# Mutating a nanobody against a NIPSNAP family protein

The target, a NIPSNAP family protein from Bacillota, or possibly one domain of it: MIYELRTYYIKPGKMVDIHNRFSNLTIDLFKKHGMNILDFWEDAEGKNIIYYIIEHKDMEAREQHFNSFKKDPEWIEGKRISELNGPIVEKVESVFMKRVPYSPFNKTV

The starting binder, a nanobody (VHH) of 114 residues: QVQLVETGGGLVQPGGSLRLSCTASGFTSSFKFMTWYRQAPGKQRELVAVIAIKNGGTNYTDSVRGRFTISRDNTKNMVYLQMNSLKPEDTAVYYCNVLLTGSWGQGTQVTVSS

Predicted starting complex, target first:
Amino acid sequence: MIYELRTYYIKPGKMVDIHNRFSNLTIDLFKKHGMNILDFWEDAEGKNIIYYIIEHKDMEAREQHFNSFKKDPEWIEGKRISELNGPIVEKVESVFMKRVPYSPFNKTV
Amino acid sequence: QVQLVETGGGLVQPGGSLRLSCTASGFTSSFKFMTWYRQAPGKQRELVAVIAIKNGGTNYTDSVRGRFTISRDNTKNMVYLQMNSLKPEDTAVYYCNVLLTGSWGQGTQVTVSS
Repeated sequence: MIYELRTYYIKPGKMVDIHNRFSNLTIDLFKKHGMNILDFWEDAEGKNIIYYIIEHKDMEAREQHFNSFKKDPEWIEGKRISELNGPIVEKVESVFMKRVPYSPFNKTV
Repeated sequence: QVQLVETGGGLVQPGGSLRLSCTASGFTSSFKFMTWYRQAPGKQRELVAVIAIKNGGTNYTDSVRGRFTISRDNTKNMVYLQMNSLKPEDTAVYYCNVLLTGSWGQGTQVTVSS
């Protein structure tokens, strides 16, 4: 298993827009395309930042699932609709991680 | 098949109000959004307002924000556009639509004239 921490930097005034897109569209489509989301967070100090973690089998699975998601007409059109007043996201950063043996969330427990 | 029928258009003076209605038949829970578009003479059709099916979240183009309100009646499969403080620039044929459908109704004409 490999884990991807995704950090979304959101354009000013667009936090409501990104929350609406994730909750109404993106989470369902990630599930449709085989991606297991562990959780979502926003910055606790009021910065325009969203965090979430995806569990992947490996990097090949990650690439395959994201590629199928990006080509989904439902995503393409839903993203276009959500951005009717311009782009929502300034940038996205990814960090790939492995679970350590001492994690309290280890599946072998 | 989704079928869309728009009603409630008409002639109104600047500053007036209209309420548009959309009946969607053949609608399924797989659709994520319902939308209102408008098309003025000689212009491209533009997205005006959006409502999410799952949680009722709304969004608007900046030119109508604060004046128009999209809403829906889950019990009747209807979506509405309440239009207040109408301006001559709002004159257009108004269409409702659902995500991923290429089908359009005939629309409803809104004319704002002094």

Residues are numbered sequentially along each chain, without an antibody numbering scheme. Every structure and outcome described here was predicted by computation, and none was measured.

The site on the target was largely helical, with one stretch running from D17 to L29 and another from P73 to N85. In the binder's CDR1, K32 formed a salt bridge with target D28, F33 lay against L25, and T35 against I81. From CDR2, K54, N55 and N59 made hydrogen bonds to target S23, N24 and D17, respectively. In CDR3, L99 and L100 rested against target E74 and E77, while the binder's framework met R80, I81, L84 and N85. All mutations were in the binder, and each mutant was made from the best design so far.

1. Modeling suggested that, upon S30V/K32A, the binder lost affinity for the target. In CDR1, S30 had only grazed target E74, whereas K32 had lain against L25 and E74 and paired with D28. The mutant could not be placed reliably. Alanine has neither lysine's reach nor its charge, a likely cause, although valine may have contributed.

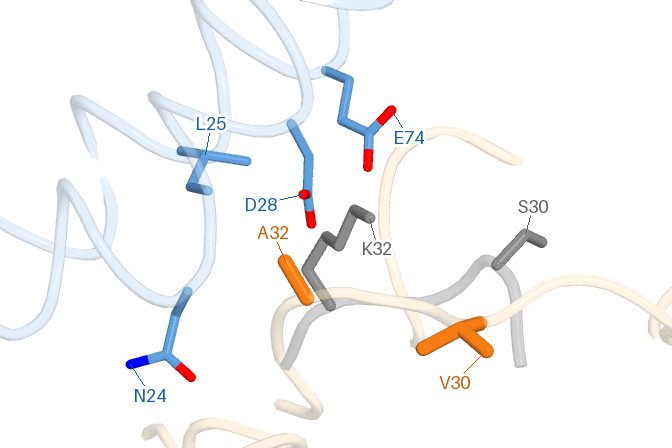
S30V/K32A near target L25, D28 and E74, with old side chains in gray, new ones in orange and target residues in blue. Only one of the repeated predictions is pictured each time, with dashes for its possible hydrogen bonds; the text counts only contacts that most of the models share.

2. Predicted affinity after S30G/K32D was reduced, and the binding position was uncertain. Aspartate replaced the positive partner of target D28 with a negative charge, which would be expected to repel both D28 and E74. Glycine may also have loosened CDR1. The starting design was kept.

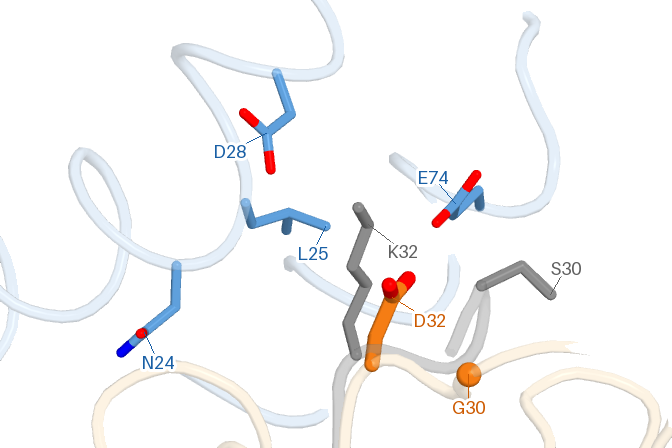
S30G/K32D laid onto the earlier design's pose, beside target L25, D28 and E74.

3. The binder bearing K32R/L99T was predicted to engage the target far more tightly than the best design so far. Where lysine had paired only with target D28, R32 formed salt bridges with both D28 and E74 and still lay against L25. Arginine's broad guanidinium group is well suited to spanning two carboxylates. In CDR3, the smaller T99 kept leucine's contact with target E77 but gave up E74 and G78. The added salt bridge was a plausible source of the gain, though neither mutation was tested alone. Both were carried forward.

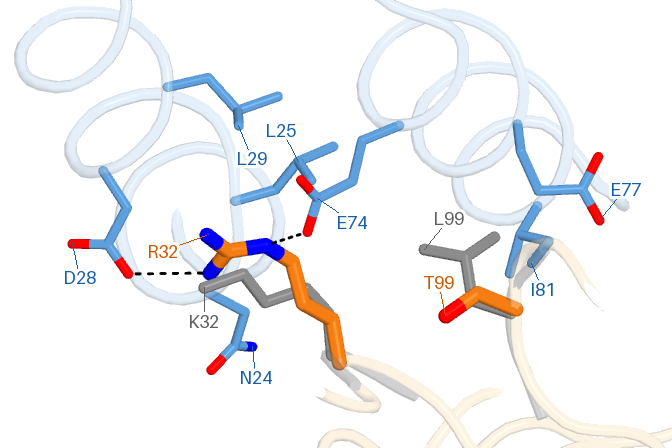
K32R/L99T among target L25, D28, E74 and E77.

4. Upon F33L/K54L/L100D, the modeled binder lost much of its affinity and had no dependable placement. F33 had lain against target N24 and L25, K54 had bonded to D28 and the S23 backbone, and L100 had covered P73, E74 and E77. The mutant removed an aromatic ring and a positive charge and brought an acid near two target glutamates. Any of these could have been costly.

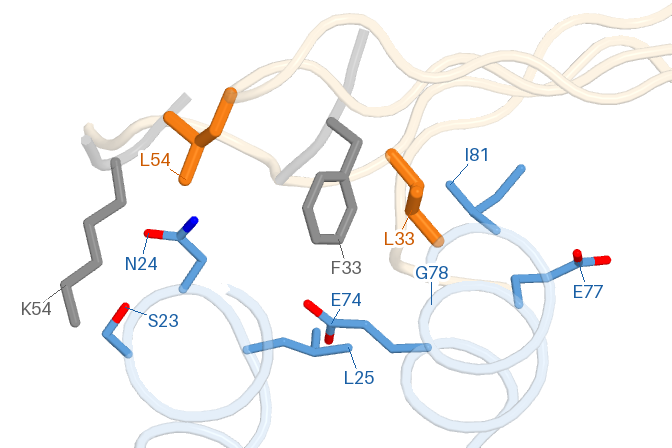
F33L and K54L with target S23, N24 and L25.

5. Predicted affinity after N55S/L100S was sharply reduced. In CDR2, S55 retained a hydrogen bond to target N24 and added others, including one to N20. S100, however, only brushed target E77 where leucine had lain across P73, E74 and E77. Elsewhere, binder F33 shifted from N24 toward G78, and N59 and D62 lost their contacts with L84 and N85. The new hydrogen bonds apparently did not compensate for the rearranged interface.

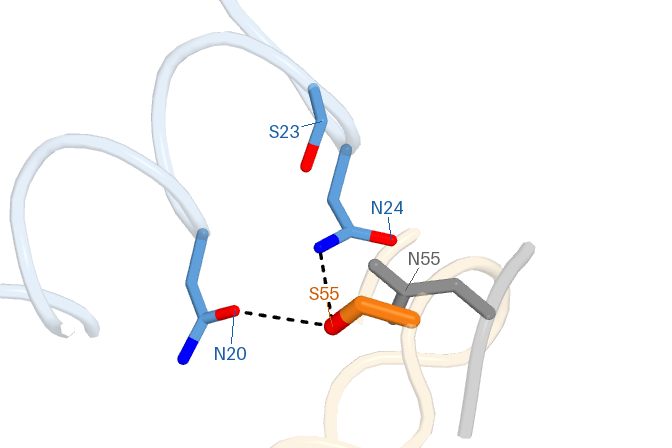
N55S beside target N20, S23 and N24.

6. The binder bearing T35D/T58L was predicted to bind less tightly than the best design so far. Before and after mutation, position 35 in CDR1 only skimmed target I81, and position 58 in CDR2 only skimmed N20. The contacts thus did not explain the loss, although a carboxylate beside hydrophobic I81 might have been poorly solvated.

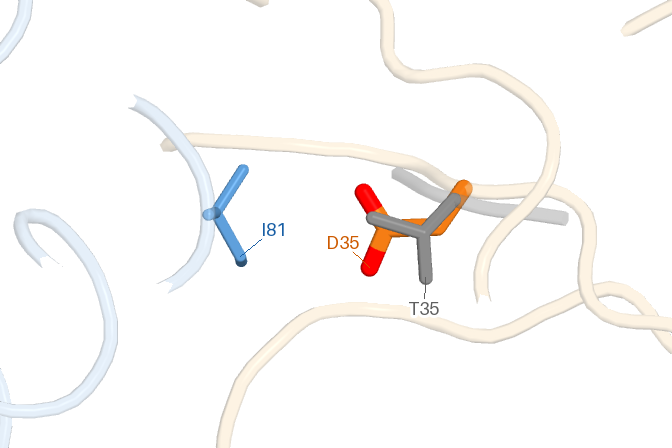
T35D next to target I81.

7. Modeling suggested that R32E/N55F cost the binder much of its affinity, leaving its position unresolved. Glutamate put a negative charge where arginine had bridged target D28 and E74, and the phenylalanine side chain could not replace the hydrogen bond from N55 to target N24. As with aspartate earlier, an acid at position 32 seemed ill matched to this surface.

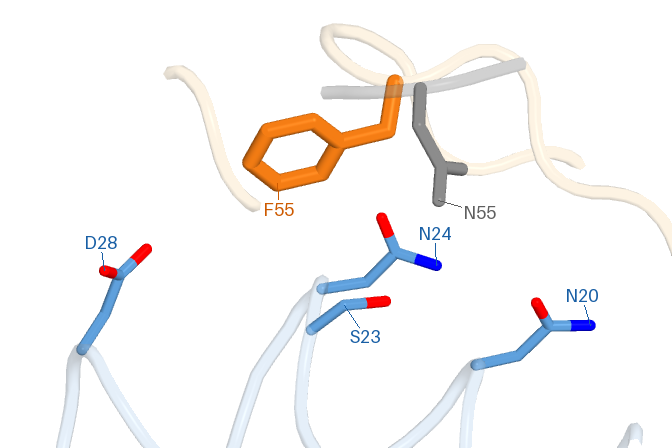
N55F near target N20, S23 and N24, with the mutant laid onto the earlier design's pose.

8. Predicted affinity after R32K/F33L/T99N was greatly reduced, and no reliable complex emerged. Lysine preserved the charge at position 32 but had earlier paired with only one of the two target acids. Leucine removed the flat ring lying against target N24 and L25, and asparagine replaced the threonine resting on E77. Individually modest substitutions may have added up.

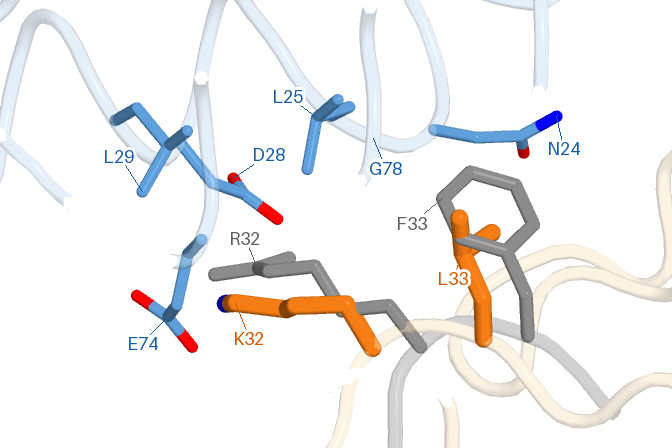
R32K and F33L with target N24, L25, D28 and E74.

9. The binder bearing L100G/T101S/G102T was predicted to engage the target more tightly than the best design so far. Leucine's contacts with target P73, E74 and E77 gave way to a hydrogen bond from the G100 backbone to E77. Glycine permits backbone angles that other residues disfavor, which may have let CDR3 approach the glutamate. Positions 101 and 102 made no lasting target contact before or after, but could have shaped the loop. Framework D62 also settled against target N85. All three mutations were carried forward.

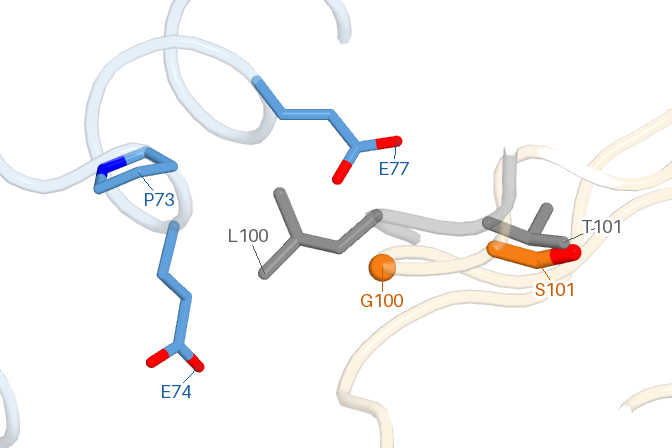
L100G and T101S near target P73, E74 and E77.

10. Upon T35I/N55G, the modeled binder lost a great deal of affinity and could not be positioned with certainty. T35 had scarcely reached target I81, and the larger isoleucine might have either filled that space or crowded it. Glycine removed the side chain that had hydrogen-bonded to target N24, perhaps the simpler explanation.

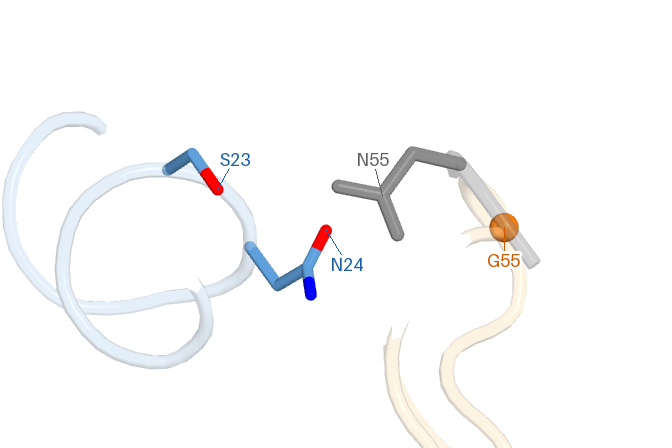
N55G beside target S23 and N24.

11. Predicted affinity after K54N/T99P was much reduced, with no trustworthy binding position. Asparagine lacked the length and charge with which K54 had reached target D28 and the S23 backbone. Proline replaced the threonine against target E77 and probably constrained CDR3 just ahead of the G100 hydrogen bond.

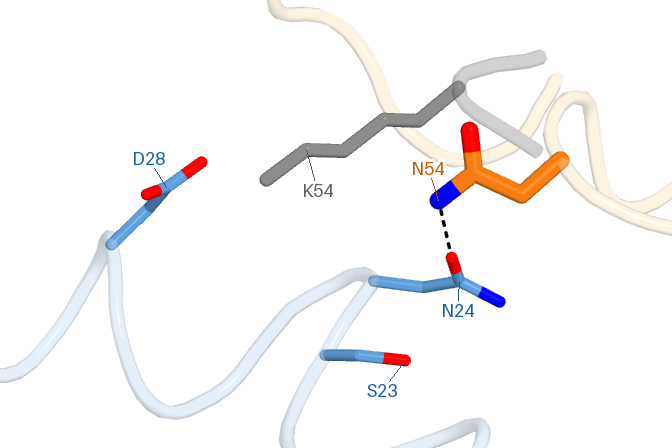
K54N with target S23, N24 and D28.

12. The binder bearing A52E/N59V/G100Y was predicted to bind far less tightly than the best design so far, and its placement was unclear. Glutamate added bulk and charge where the small A52 had fitted against target N24. Valine could not reproduce the hydrogen bond from N59 to target D17, and tyrosine put a large ring where the G100 backbone had met E77. These effects could not be separated.

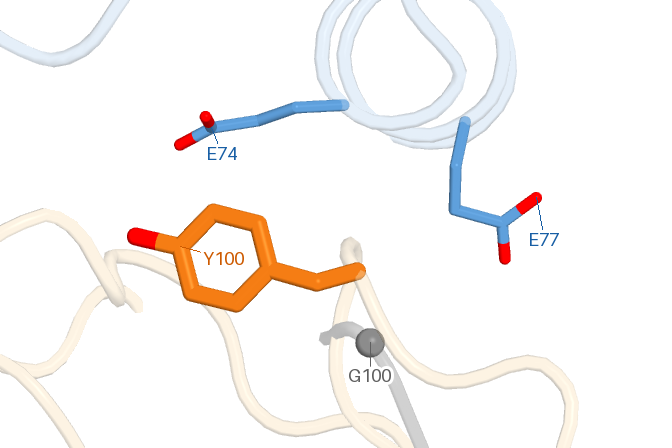
G100Y near target E74 and E77.

13. Modeling suggested that, upon A52T/T99Y, the binder lost much of its affinity. Both mutations enlarged residues already in contact with the target, A52 at N24 and T99 at E77. Crowding was a reasonable inference, but the mutant yielded no dependable structure of the complex to confirm it.

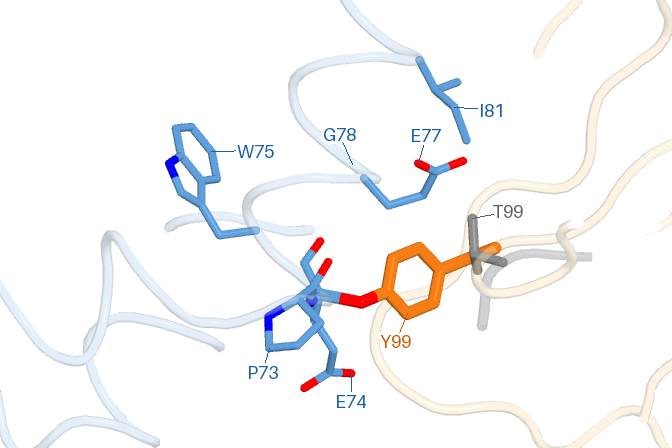
T99Y among target P73, E74, E77 and I81.

14. Predicted affinity after G56N/G57S was improved. Neither CDR2 glycine had made a persistent contact with the target. N56 still made none, but S57 formed a hydrogen bond to target N24, joining N55 at that residue. A small hydroxyl group suited this polar patch, and replacing two glycines may also have steadied the loop. Both mutations were carried forward.

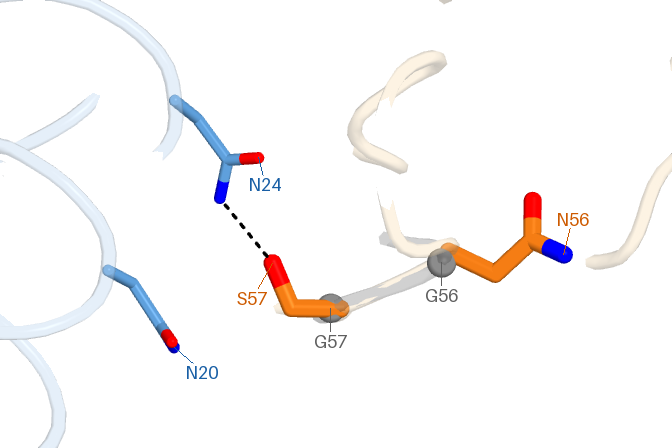
G56N/G57S beside target N20 and N24.

15. The binder bearing K54L/N55Q was predicted to engage the target far less tightly than the best design so far. K54 had hydrogen-bonded to the target S23 backbone; L54 instead lay against S23 and N24, bonding to N24 through its own backbone. Q55 bonded to both S23 and N24. However, binder A52 and S57 lost their contacts with N24, and R32 no longer lay against E74. Although F33 and T35 gained contact with target I81, the new residues seemed to have displaced a better arrangement.

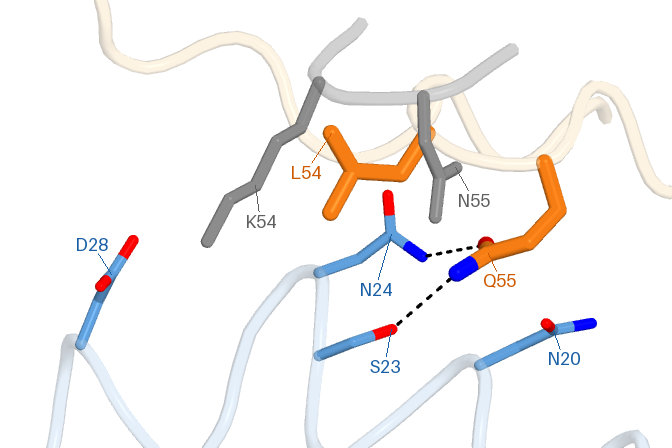
K54L/N55Q with target N20, S23, N24 and D28.

16. Upon F33Y/T102G, the modeled binder lost affinity. Y33 stayed against target N24 but lost phenylalanine's contact with L25, while binder T99 gained one with I81. The added hydroxyl may have shifted the ring away from the hydrophobic leucine. Position 102 remained clear of the target, though its return to glycine could have altered CDR3.

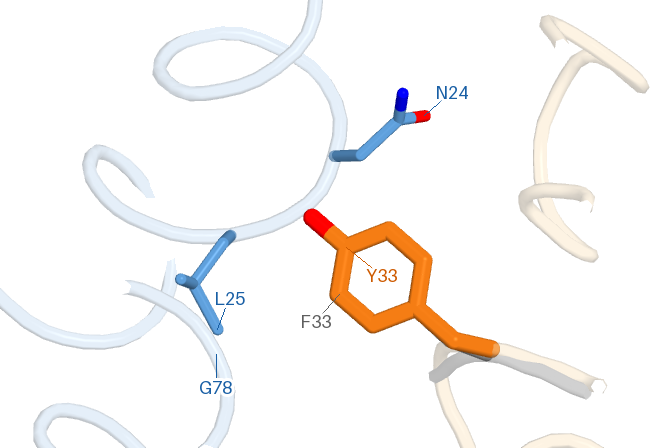
F33Y near target N24, L25 and G78.

17. Predicted affinity after N59S/G100E was reduced. N59 had hydrogen-bonded to target D17 and rested against L84, whereas the shorter serine only brushed L84 and N85. E100 lost the backbone hydrogen bond to target E77 and found no stable contact, perhaps because like charges repelled.

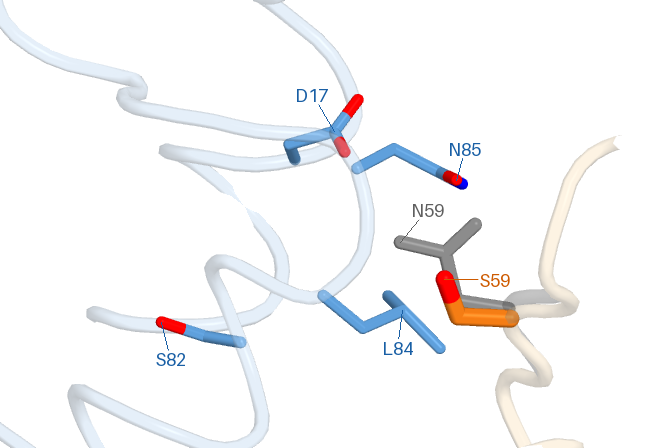
N59S with target D17, L84 and N85.

18. The binder bearing N55L/S57R/G100L was predicted to bind far less tightly than the best design so far. L55 bonded to target N24 only through its backbone, and R57 left N24 to lie against and hydrogen-bond with N20. L100 recovered its original contacts with target P73, E74 and E77 at the expense of the backbone bond. Binder F33 also lost N24, and T99 lost E77. The larger side chains apparently could not make up for the close contacts they disrupted.

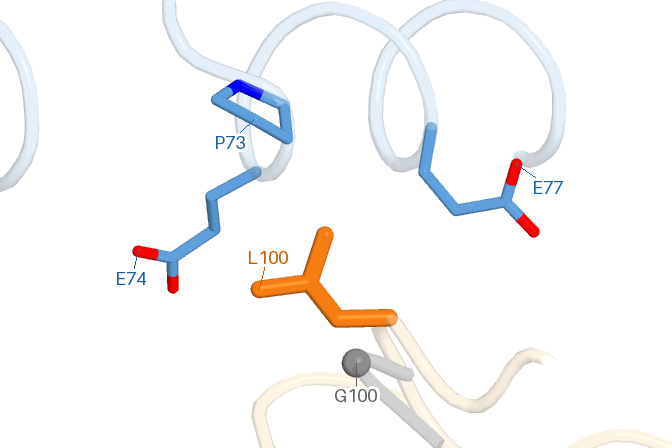
G100L beside target P73, E74 and E77.

19. Modeling suggested that K54N/N59V cost the binder much of its affinity. N54 hydrogen-bonded to target N24 instead of the S23 backbone, and V59 stayed against L84 but lost the bond to D17. Binder N55 and S57 gained contacts with target N20, while R32 no longer lay against E74. The loss of the bonds to S23 and D17 plausibly let the binder shift.

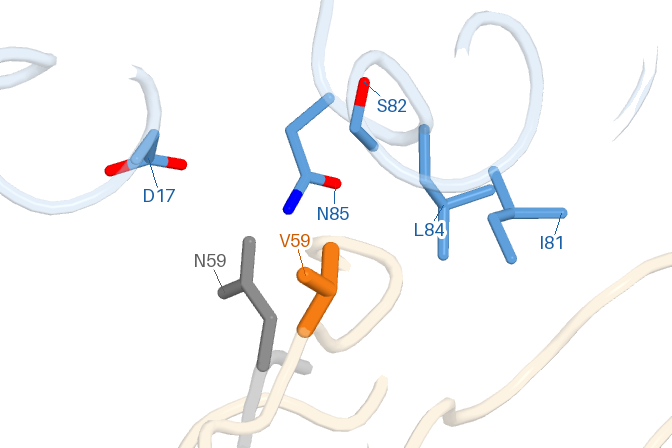
N59V among target D17, I81, L84 and N85.

The best design overall was mutant 14, which carried K32R/G56N/G57S/L99T/L100G/T101S/G102T. It was predicted to bind far more tightly than the starting design, and its interface was modeled with confidence.

Its sequence was: QVQLVETGGGLVQPGGSLRLSCTASGFTSSFRFMTWYRQAPGKQRELVAVIAIKNNSTNYTDSVRGRFTISRDNTKNMVYLQMNSLKPEDTAVYYCNVTGSTSWGQGTQVTVSS

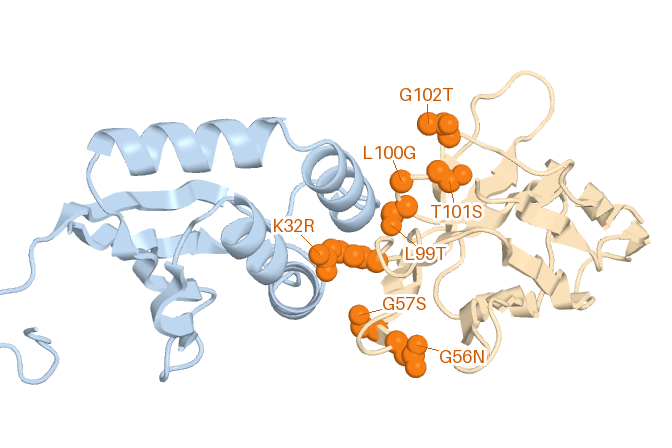
The final complex, with the target in pale blue, the binder in pale orange and side chains that differ from the start as orange spheres.

Against this target, the predictions favored arginine at binder position 32, bridging target D28 and E74, with phenylalanine at 33 against N24 and L25. In CDR2 they favored a small A52 and polar N55 and S57 around target N24, a long K54 reaching the S23 backbone, and N59 reaching D17. In CDR3, compact T99 and G100 suited target E77. The unmutated Y37, L47, V50, Y60 and D62 completed the interface, with hydrophobic contacts to target I81 and L84 and hydrogen bonds to R80 and N85.

The predictions disfavored acids at binder positions 32 and 100, larger residues at 52, bulky rings at 99 and 100, and every replacement tried for F33, T35, K54, N55 and N59. Because mutations always came in groups, these preferences remained inferences. New contacts were often accompanied by losses elsewhere, and the favored designs added salt bridges or hydrogen bonds while leaving most of the interface in place.